# Substitutions in a minibinder against a phosphoribosyltransferase domain protein

The target was a phosphoribosyltransferase domain-containing protein from Phascolarctobacterium succinatutens, possibly a single domain of it, and the binder was a 63-residue minibinder. All structures and binding effects described here were computed, and none was measured.

Target sequence: MPTDVLYSALLLYKYEGVFKDALHKIKFEGEAGWLPLLREEAELALPAAKMRWLQQFDLITCVPTASERRKQRGFDVPQELFAGLLEGRSVGMEVLLERVRHTQPLYELKPEERKQELAGCFALLPHAKVRGNHVLLCDDIYTTGSTLAEAAQVLLDAGAARVSALALCAAQANWE

Starting design: MPLRVLEQIVIKRKPDGKIVIYNILIDIYDDHADVKIYDKDGKLLKELILKDMDEVLDVKQKL

In silico complex, binder last:
Amino acid sequence: MPTDVLYSALLLYKYEGVFKDALHKIKFEGEAGWLPLLREEAELALPAAKMRWLQQFDLITCVPTASERRKQRGFDVPQELFAGLLEGRSVGMEVLLERVRHTQPLYELKPEERKQELAGCFALLPHAKVRGNHVLLCDDIYTTGSTLAEAAQVLLDAGAARVSALALCAAQANWE
Amino acid sequence: MPLRVLEQIVIKRKPDGKIVIYNILIDIYDDHADVKIYDKDGKLLKELILKDMDEVLDVKQKL
């Protein structure tokens, strides 16, 4: 299971309807104007108590966009969705990971093929300090959890105590 | 009629290493929230009426 490495995950919405359409337009058509709508929906799905929920995390970071797509779009989707929404008094969003390899589209791959394709695609940034921390790892879409699991493994290998995930959307149809 | 209906998913790794998936239906009213927690097979595990949205996140965290 890709979730074997995650301590927990919170998935805010189903990947369908307006969420699916907006994310597609942002990610594949470059229409960043949809981001404010999705940020508002994220805020509404994280009630006022989010500051207490955030207290369990020592660090908050995002799954990085591949370098080539970052150059094309000029932004990281998970960063744009959650920046400023998750910050507590003592915890801010940090950049801890980079994607060091472009992967082929994962949606056409079987679960084992996704794991193989994702292997080694993330690296910890120099001087990132994760030892002993509970890290919250944010992404836009949770499908099989393979991307989050690979990114989380890099953090765990670097000495993080726990990694939990937050995603705007879940495409749960592929979960047994 | 609720002001907002949310359907969210919580995934937890339990101390014995097992992975548990919860579906959480949240009906939000102006002064309370109705929270229903289901397992992956659709069985109702818990139903709560909570006065404060802070409690909703606490419930999710304690699953």

The binder's first strand lay alongside a target strand, with binder I9, I11 and R13 making backbone hydrogen bonds to target L11, A9 and Y7, respectively. Earlier in that strand, binder R4 and E7 formed salt bridges with target E41 and K14, and binder L6 rested on target Y13.

The binder's helix met a neighboring patch. Binder L57 sat among target P47, A49, K50 and W53, while binder D54 hydrogen-bonded to the backbone of target A49 and binder D58 paired with target R52. All substitutions below were made in the binder, and the starting design served as the first reference.

## Trial 1: R4→Q, I11→A, K60→H

The variant carrying R4→Q, I11→A and K60→H behaved in the model as a severely compromised binder. It could not be placed reliably, so its contacts were unknown. Glutamine lacked the charge that had paired with target E41, and alanine lacked the bulk that had covered target A9 and Y142. Binder K60 had only grazed target L10, which made the strand substitutions the likelier causes.

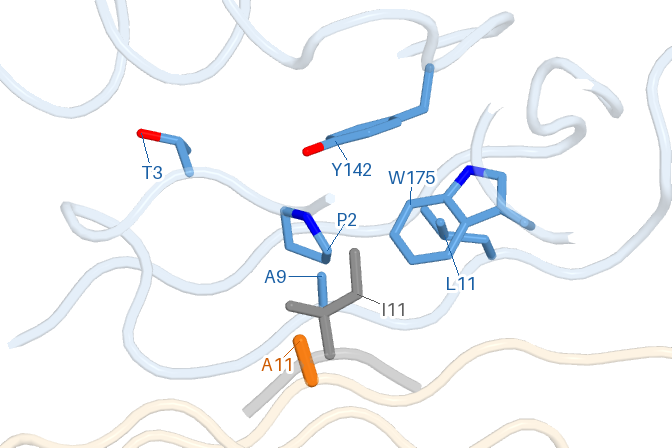
Binder I11→A near target A9, Y142 and W175, with the old side chain gray, the new one orange and target residues blue. Each close-up shows one of several predicted models, with close polar atoms joined by dashes; the text counts only contacts that most of the models share.

## Trial 2: L57→M

Introducing L57→M increased the predicted affinity, and the variant became the reference. Leucine had touched target P47, A49, K50 and W53, whereas methionine lay against target L46 and W53. Reaching L46 with a longer, flexible hydrophobic chain apparently outweighed the contacts given up, including the hydrogen bond from binder D54 to target A49.

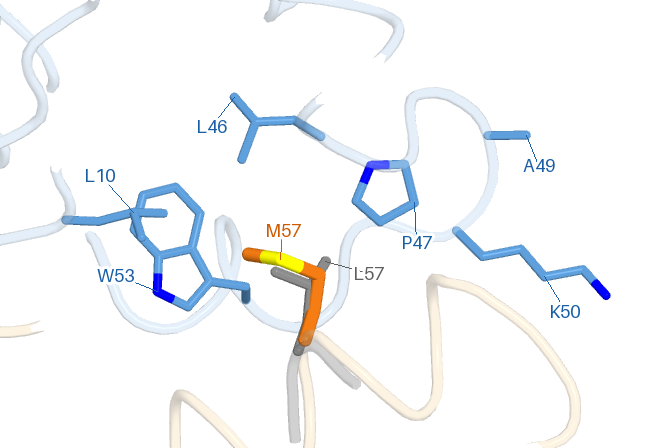
Binder L57→M among target L46, P47, A49, K50 and W53.

## Trial 3: L6→M, M57→F, D58→E

Set against the reference, the variant with L6→M, M57→F and D58→E showed superior predicted binding, and all three substitutions were carried forward. Binder M6 kept target Y13 and added L44 and A45. The ring of binder F57 spanned the target residues that leucine and methionine had reached separately, plus L10. Binder E58 retained the salt bridge to target R52 and also touched A49.

Elsewhere, binder D54 gained hydrogen bonds to the backbone of target A48 and A49, while binder I11 lost target Y142. Fuller hydrophobic packing plausibly explained the gain, but no substitution could be credited alone.

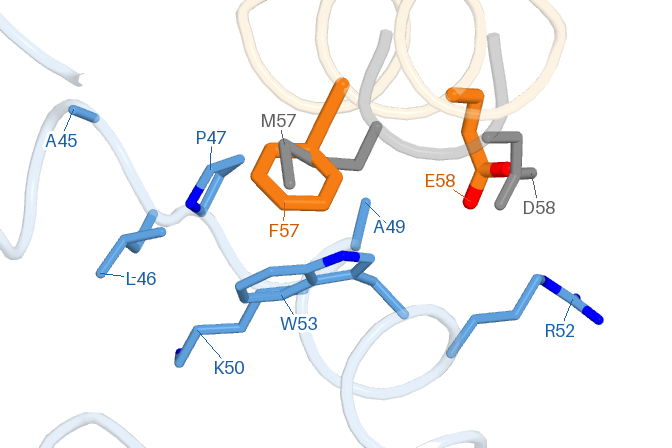
Binder M57→F and D58→E beside target L46, A49, R52 and W53.

## Trial 4: E7→Y, L44→F, Q61→P

The variant with E7→Y, L44→F and Q61→P seemed, by prediction, to bind far less strongly than the reference. No dependable complex emerged. Tyrosine removed the charge facing target K14, and proline, which tends to disrupt helices, replaced a helical glutamine resting on target W53. Either could have been responsible, whereas binder L44 lay in a loop without lasting target contact.

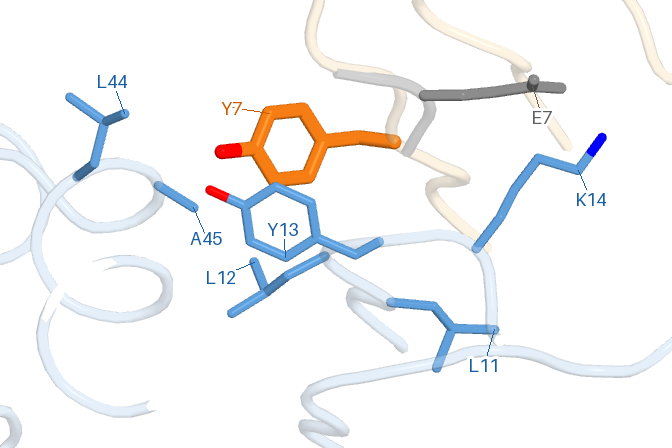
Binder E7→Y, laid onto the earlier design's pose, near target L12, Y13 and K14.

## Trial 5: Q8→F, R13→T, D54→W

The Q8→F, R13→T and D54→W variant behaved as a much poorer binder in the calculation, with no trustworthy placement. In the reference, binder Q8 lay against target L12, R13 hydrogen-bonded to the target backbone at T3, L6 and Y7, and D54 did so at A48 and A49. Threonine lacked arginine's reach, and tryptophan could not accept hydrogen bonds as aspartate did, but the effects could not be separated.

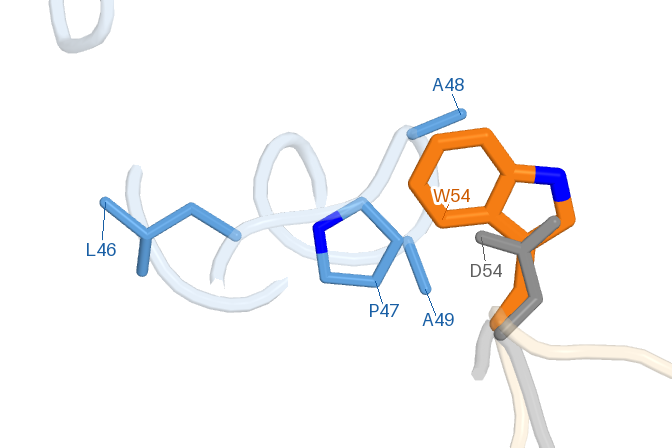
Binder D54→W, superimposed on the earlier design's pose, near target P47, A48 and A49.

## Trial 6: Q8→G, I11→P, I19→L

Introducing Q8→G, I11→P and I19→L sharply decreased the predicted affinity and left the binding mode unresolved. Binder I11 had paired with the backbone of target A9, a role that suits proline poorly because it has no amide hydrogen. Glycine removed the side chain lying on target L12 and may have loosened the same strand. The change at binder I19, which had touched target T3 from the second strand, was chemically milder.

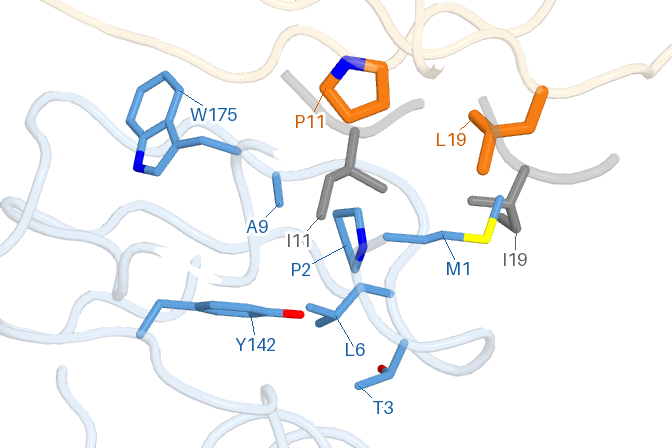
Binder I11→P and I19→L near target T3, A9 and W175.

## Trial 7: E7→D, K60→I

Compared with the reference, the E7→D and K60→I variant had superior computed binding and replaced it. The shorter aspartate kept the salt bridge to target K14. Binder K60 had brushed target L10 and A45, while isoleucine made no persistent contact. New packing appeared elsewhere, between binder I9, M53 and D54 and target A173, A45 and P47, respectively. The binder may have settled differently, but contacts at the substituted positions did not explain the gain.

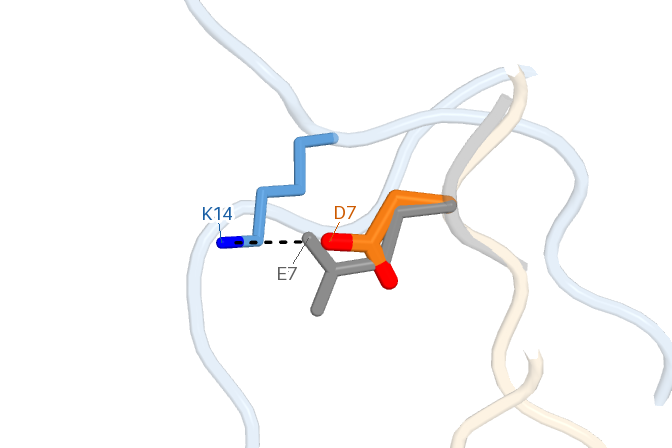
Binder E7→D beside target K14.

## Trial 8: K14→R, L25→K

The K14→R and L25→K variant appeared in the model to bind about as strongly as the reference, which was retained. Neither strand position engaged the target steadily before or after. Elsewhere, binder D7 approached the like-charged target E16, binder I11 reached target T3, and binder I9 lost target A173, with no evident net effect.

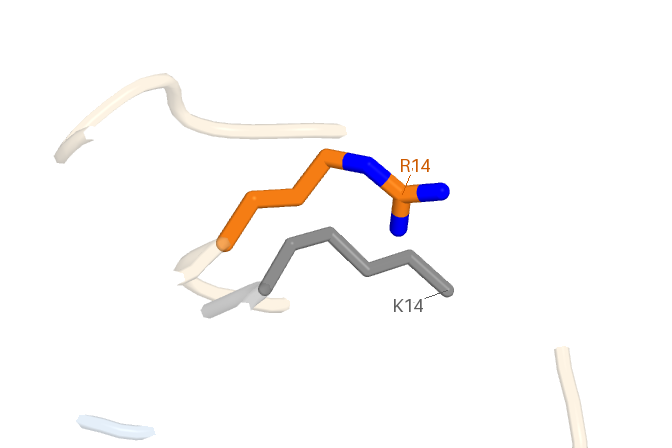
Binder K14→R, with no target residue close enough to be drawn.

## Trial 9: I9→F, I11→P

The variant bearing I9→F and I11→P was predicted to behave as a badly compromised binder, and its position on the target was uncertain. Both isoleucines had paired with the target strand, at L11 and A9, while their side chains also reached target A173 and W175. Proline again accompanied a large loss, consistent with disrupted strand pairing, although crowding by phenylalanine could not be excluded.

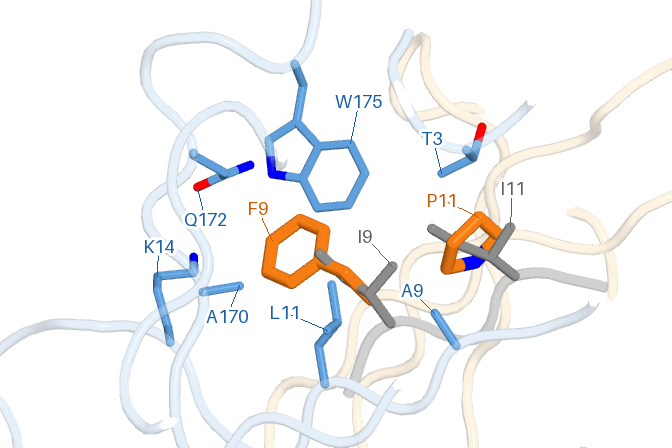
Binder I9→F and I11→P near target A9, L11 and W175.

## Trial 10: E58→D

Introducing E58→D left the predicted affinity essentially unchanged, and the reference kept E58. Aspartate preserved the salt bridge to target R52 but no longer touched A49. This reversal suggested that the gain in trial 3 had come mainly from the other substitutions.

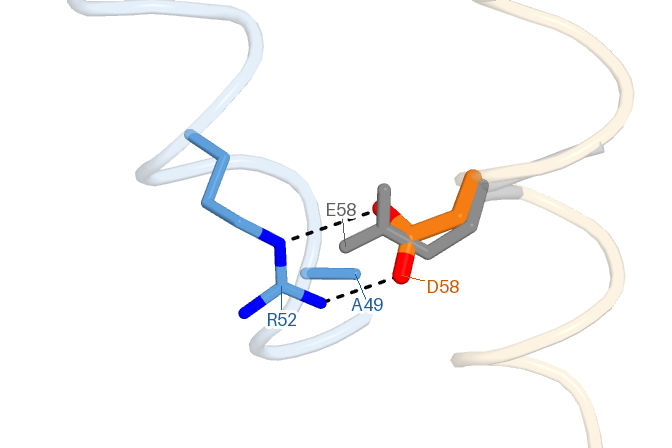
Binder E58→D beside target A49 and R52.

## Trial 11: D54→M, E58→L, Q61→V

Against the reference, the modelled binding of the D54→M, E58→L and Q61→V variant was far inferior. All three helix positions still touched the target, but their polar interactions were gone. Methionine lost the hydrogen bonds to the backbone of target A48 and A49, leucine the salt bridge to target R52, and valine the hydrogen bond to target W53. Hydrophobic contact apparently could not replace these interactions as a group.

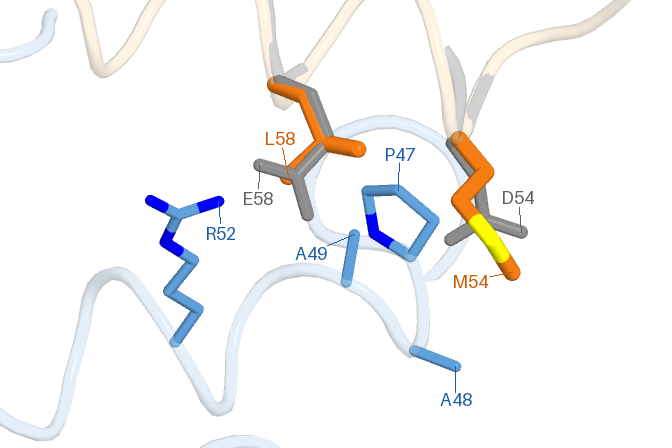
Binder D54→M and E58→L near target P47, A48, A49 and R52.

## Trial 12: D30→E, L44→F

With D30→E and L44→F, predicted binding seemed about as strong as that of the reference, and neither substitution was kept. Both loop positions remained without stable target contact. The tolerance of L44→F here pointed toward E7→Y or Q61→P as the source of the loss in trial 4.

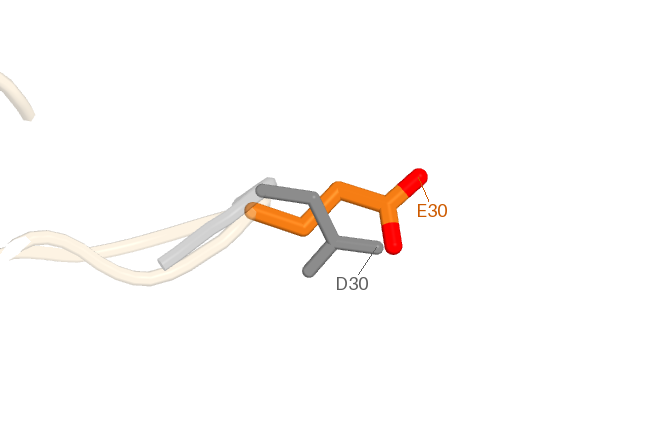
Binder D30→E, with no target residue near enough to show.

## Trial 13: Y38→F

Variant Y38→F behaved computationally as a binder equivalent to the reference and was not adopted. Neither ring at this third-strand position held a contact with the target, so the hydroxyl presumably contributed little to the interface.

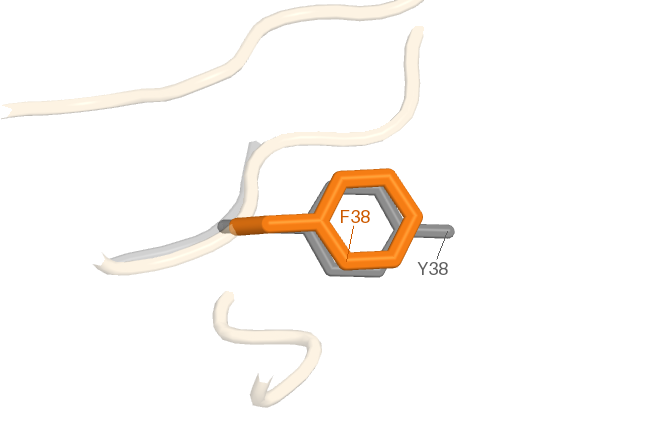
Binder Y38→F, with no target residue within drawing range.

## Trial 14: D7→T, I11→E, D54→E

Introducing D7→T, I11→E and D54→E decreased the predicted affinity. Threonine still touched target K14 but could not form the salt bridge. Binder E11 kept the backbone pairing with target A9, touched P2 and hydrogen-bonded to Y142, but gave up W175. Binder E54 retained the hydrogen bonds to target A48 and A49. The missing charge pair and the loss of hydrophobic cover on target W175 were plausible costs, though neither was isolated.

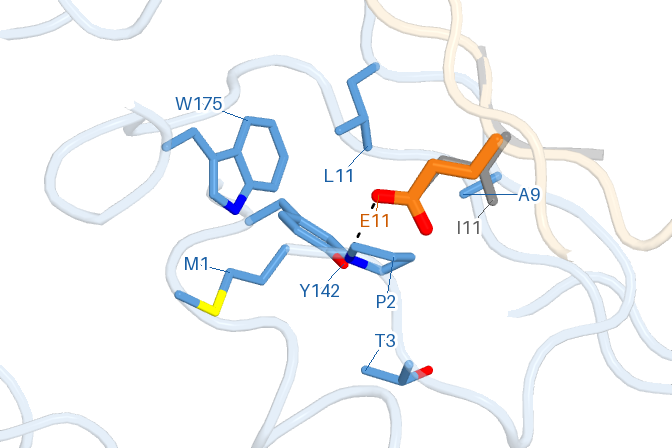
Binder I11→E near target P2, A9, Y142 and W175.

## Trial 15: D54→Q, F57→W

When the D54→Q and F57→W variant was set against the reference, its computed binding was inferior. Tryptophan reached the same target residues as phenylalanine. Glutamine kept the hydrogen bond to target A49 but lost the one to A48, and binder E58 no longer rested on target A49. A neutral amide may have suited the exposed backbone at the start of this target helix less well than a carboxylate, or the larger ring may have displaced its neighbors.

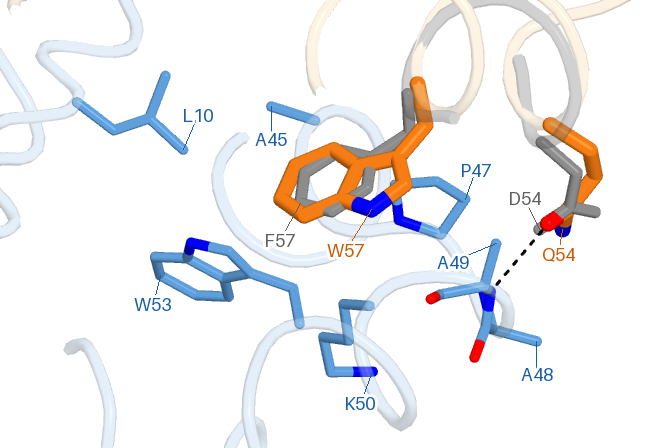
Binder F57→W and D54→Q near target P47, A48, A49 and W53.

## Trial 16: R4→K, D54→E, F57→V

The R4→K, D54→E and F57→V variant seemed in the prediction to bind much less strongly than the reference. Lysine kept the salt bridge to target E41 but lost target L44. Valine reached only target L46 and W53, binder E54 made no hydrogen bonds to the target backbone, and binder Q61 lost its bond to target W53. Because E54 had kept its bonds in trial 14, the small valine may have unsettled the seating of the helix.

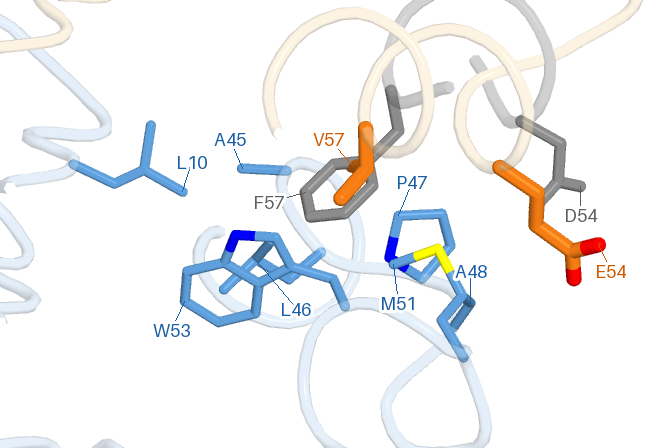
Binder F57→V and D54→E near target L46, P47, A48 and W53.

## Trial 17: F57→E

Variant F57→E behaved as a greatly weakened binder in the model. Glutamate touched only target A49 and K50, abandoning L10, L46, P47 and W53. Binder M6, M53 and D54 also lost packing against target L44, A45 and P47, respectively. This lone substitution tied a large loss to position 57, probably because a carboxylate was a poor match for the hydrophobic pocket.

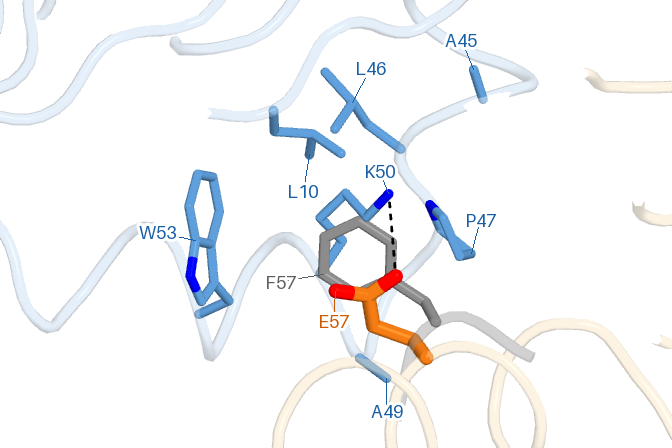
Binder F57→E among target L10, L46, P47, A49, K50 and W53.

## Trial 18: R13→Q, E58→I

Introducing R13→Q and E58→I left the expected affinity about the same, and the reference stood. Glutamine lost the hydrogen bond to the backbone of target L6 but kept the pairing and packing with target Y7. Isoleucine stayed against target A49 without the salt bridge to R52. That bridge therefore looked dispensable, making positions 54 and 61 the likelier sources of the loss in trial 11.

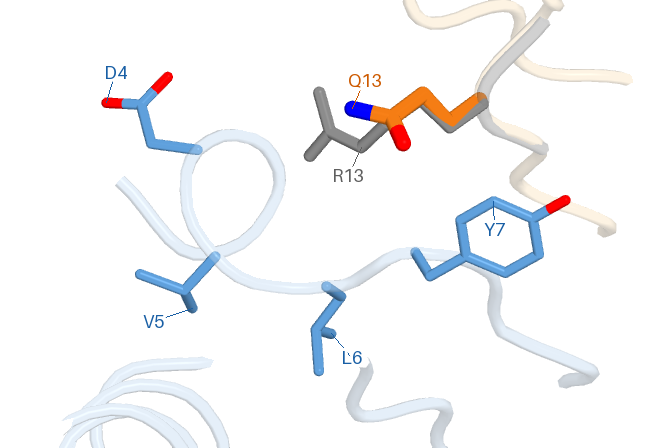
Binder R13→Q beside target D4, V5, L6 and Y7.

## The resulting design

The best design overall came from trial 7 and was predicted to bind far better than the start, with a confidently modelled interface. It differed from the start by L6→M, E7→D, L57→F, D58→E and K60→I.

Final sequence: MPLRVMDQIVIKRKPDGKIVIYNILIDIYDDHADVKIYDKDGKLLKELILKDMDEVFEVIQKL

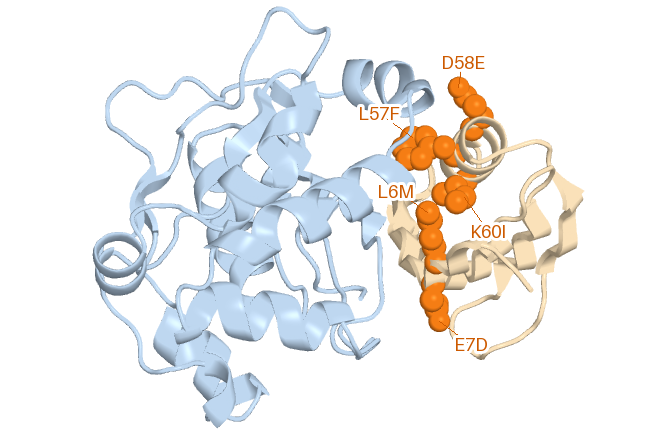
The whole final complex, with the target pale blue, the binder pale orange and side chains that differ from the start as orange spheres.

## What this target wants from a binder

The predictions favored a strand paired with target Y7, A9 and L11 through binder positions 13, 11 and 9, with isoleucine at 9 and 11. The best design also had methionine at 6 against target Y13, L44 and A45, an acid at 7 facing target K14, and arginine at 4 facing target E41. These preferences all rested on combined substitutions.

On the helix, the clearest predicted preference was for a sizeable hydrophobic residue at 57, reaching target L46 and W53, with phenylalanine in the best design. Beside it, the models favored aspartate at 54 for the backbone of target A48 and A49, and possibly glutamine at 61 for target W53. Position 58 was permissive, and substitutions confined to positions away from the interface made little difference.

The predictions argued most directly against an acid at 57. With less certainty, they also disfavored a small residue there, proline in the paired strand or the contacting helix, and hydrophobic replacements for the hydrogen-bond acceptor at 54.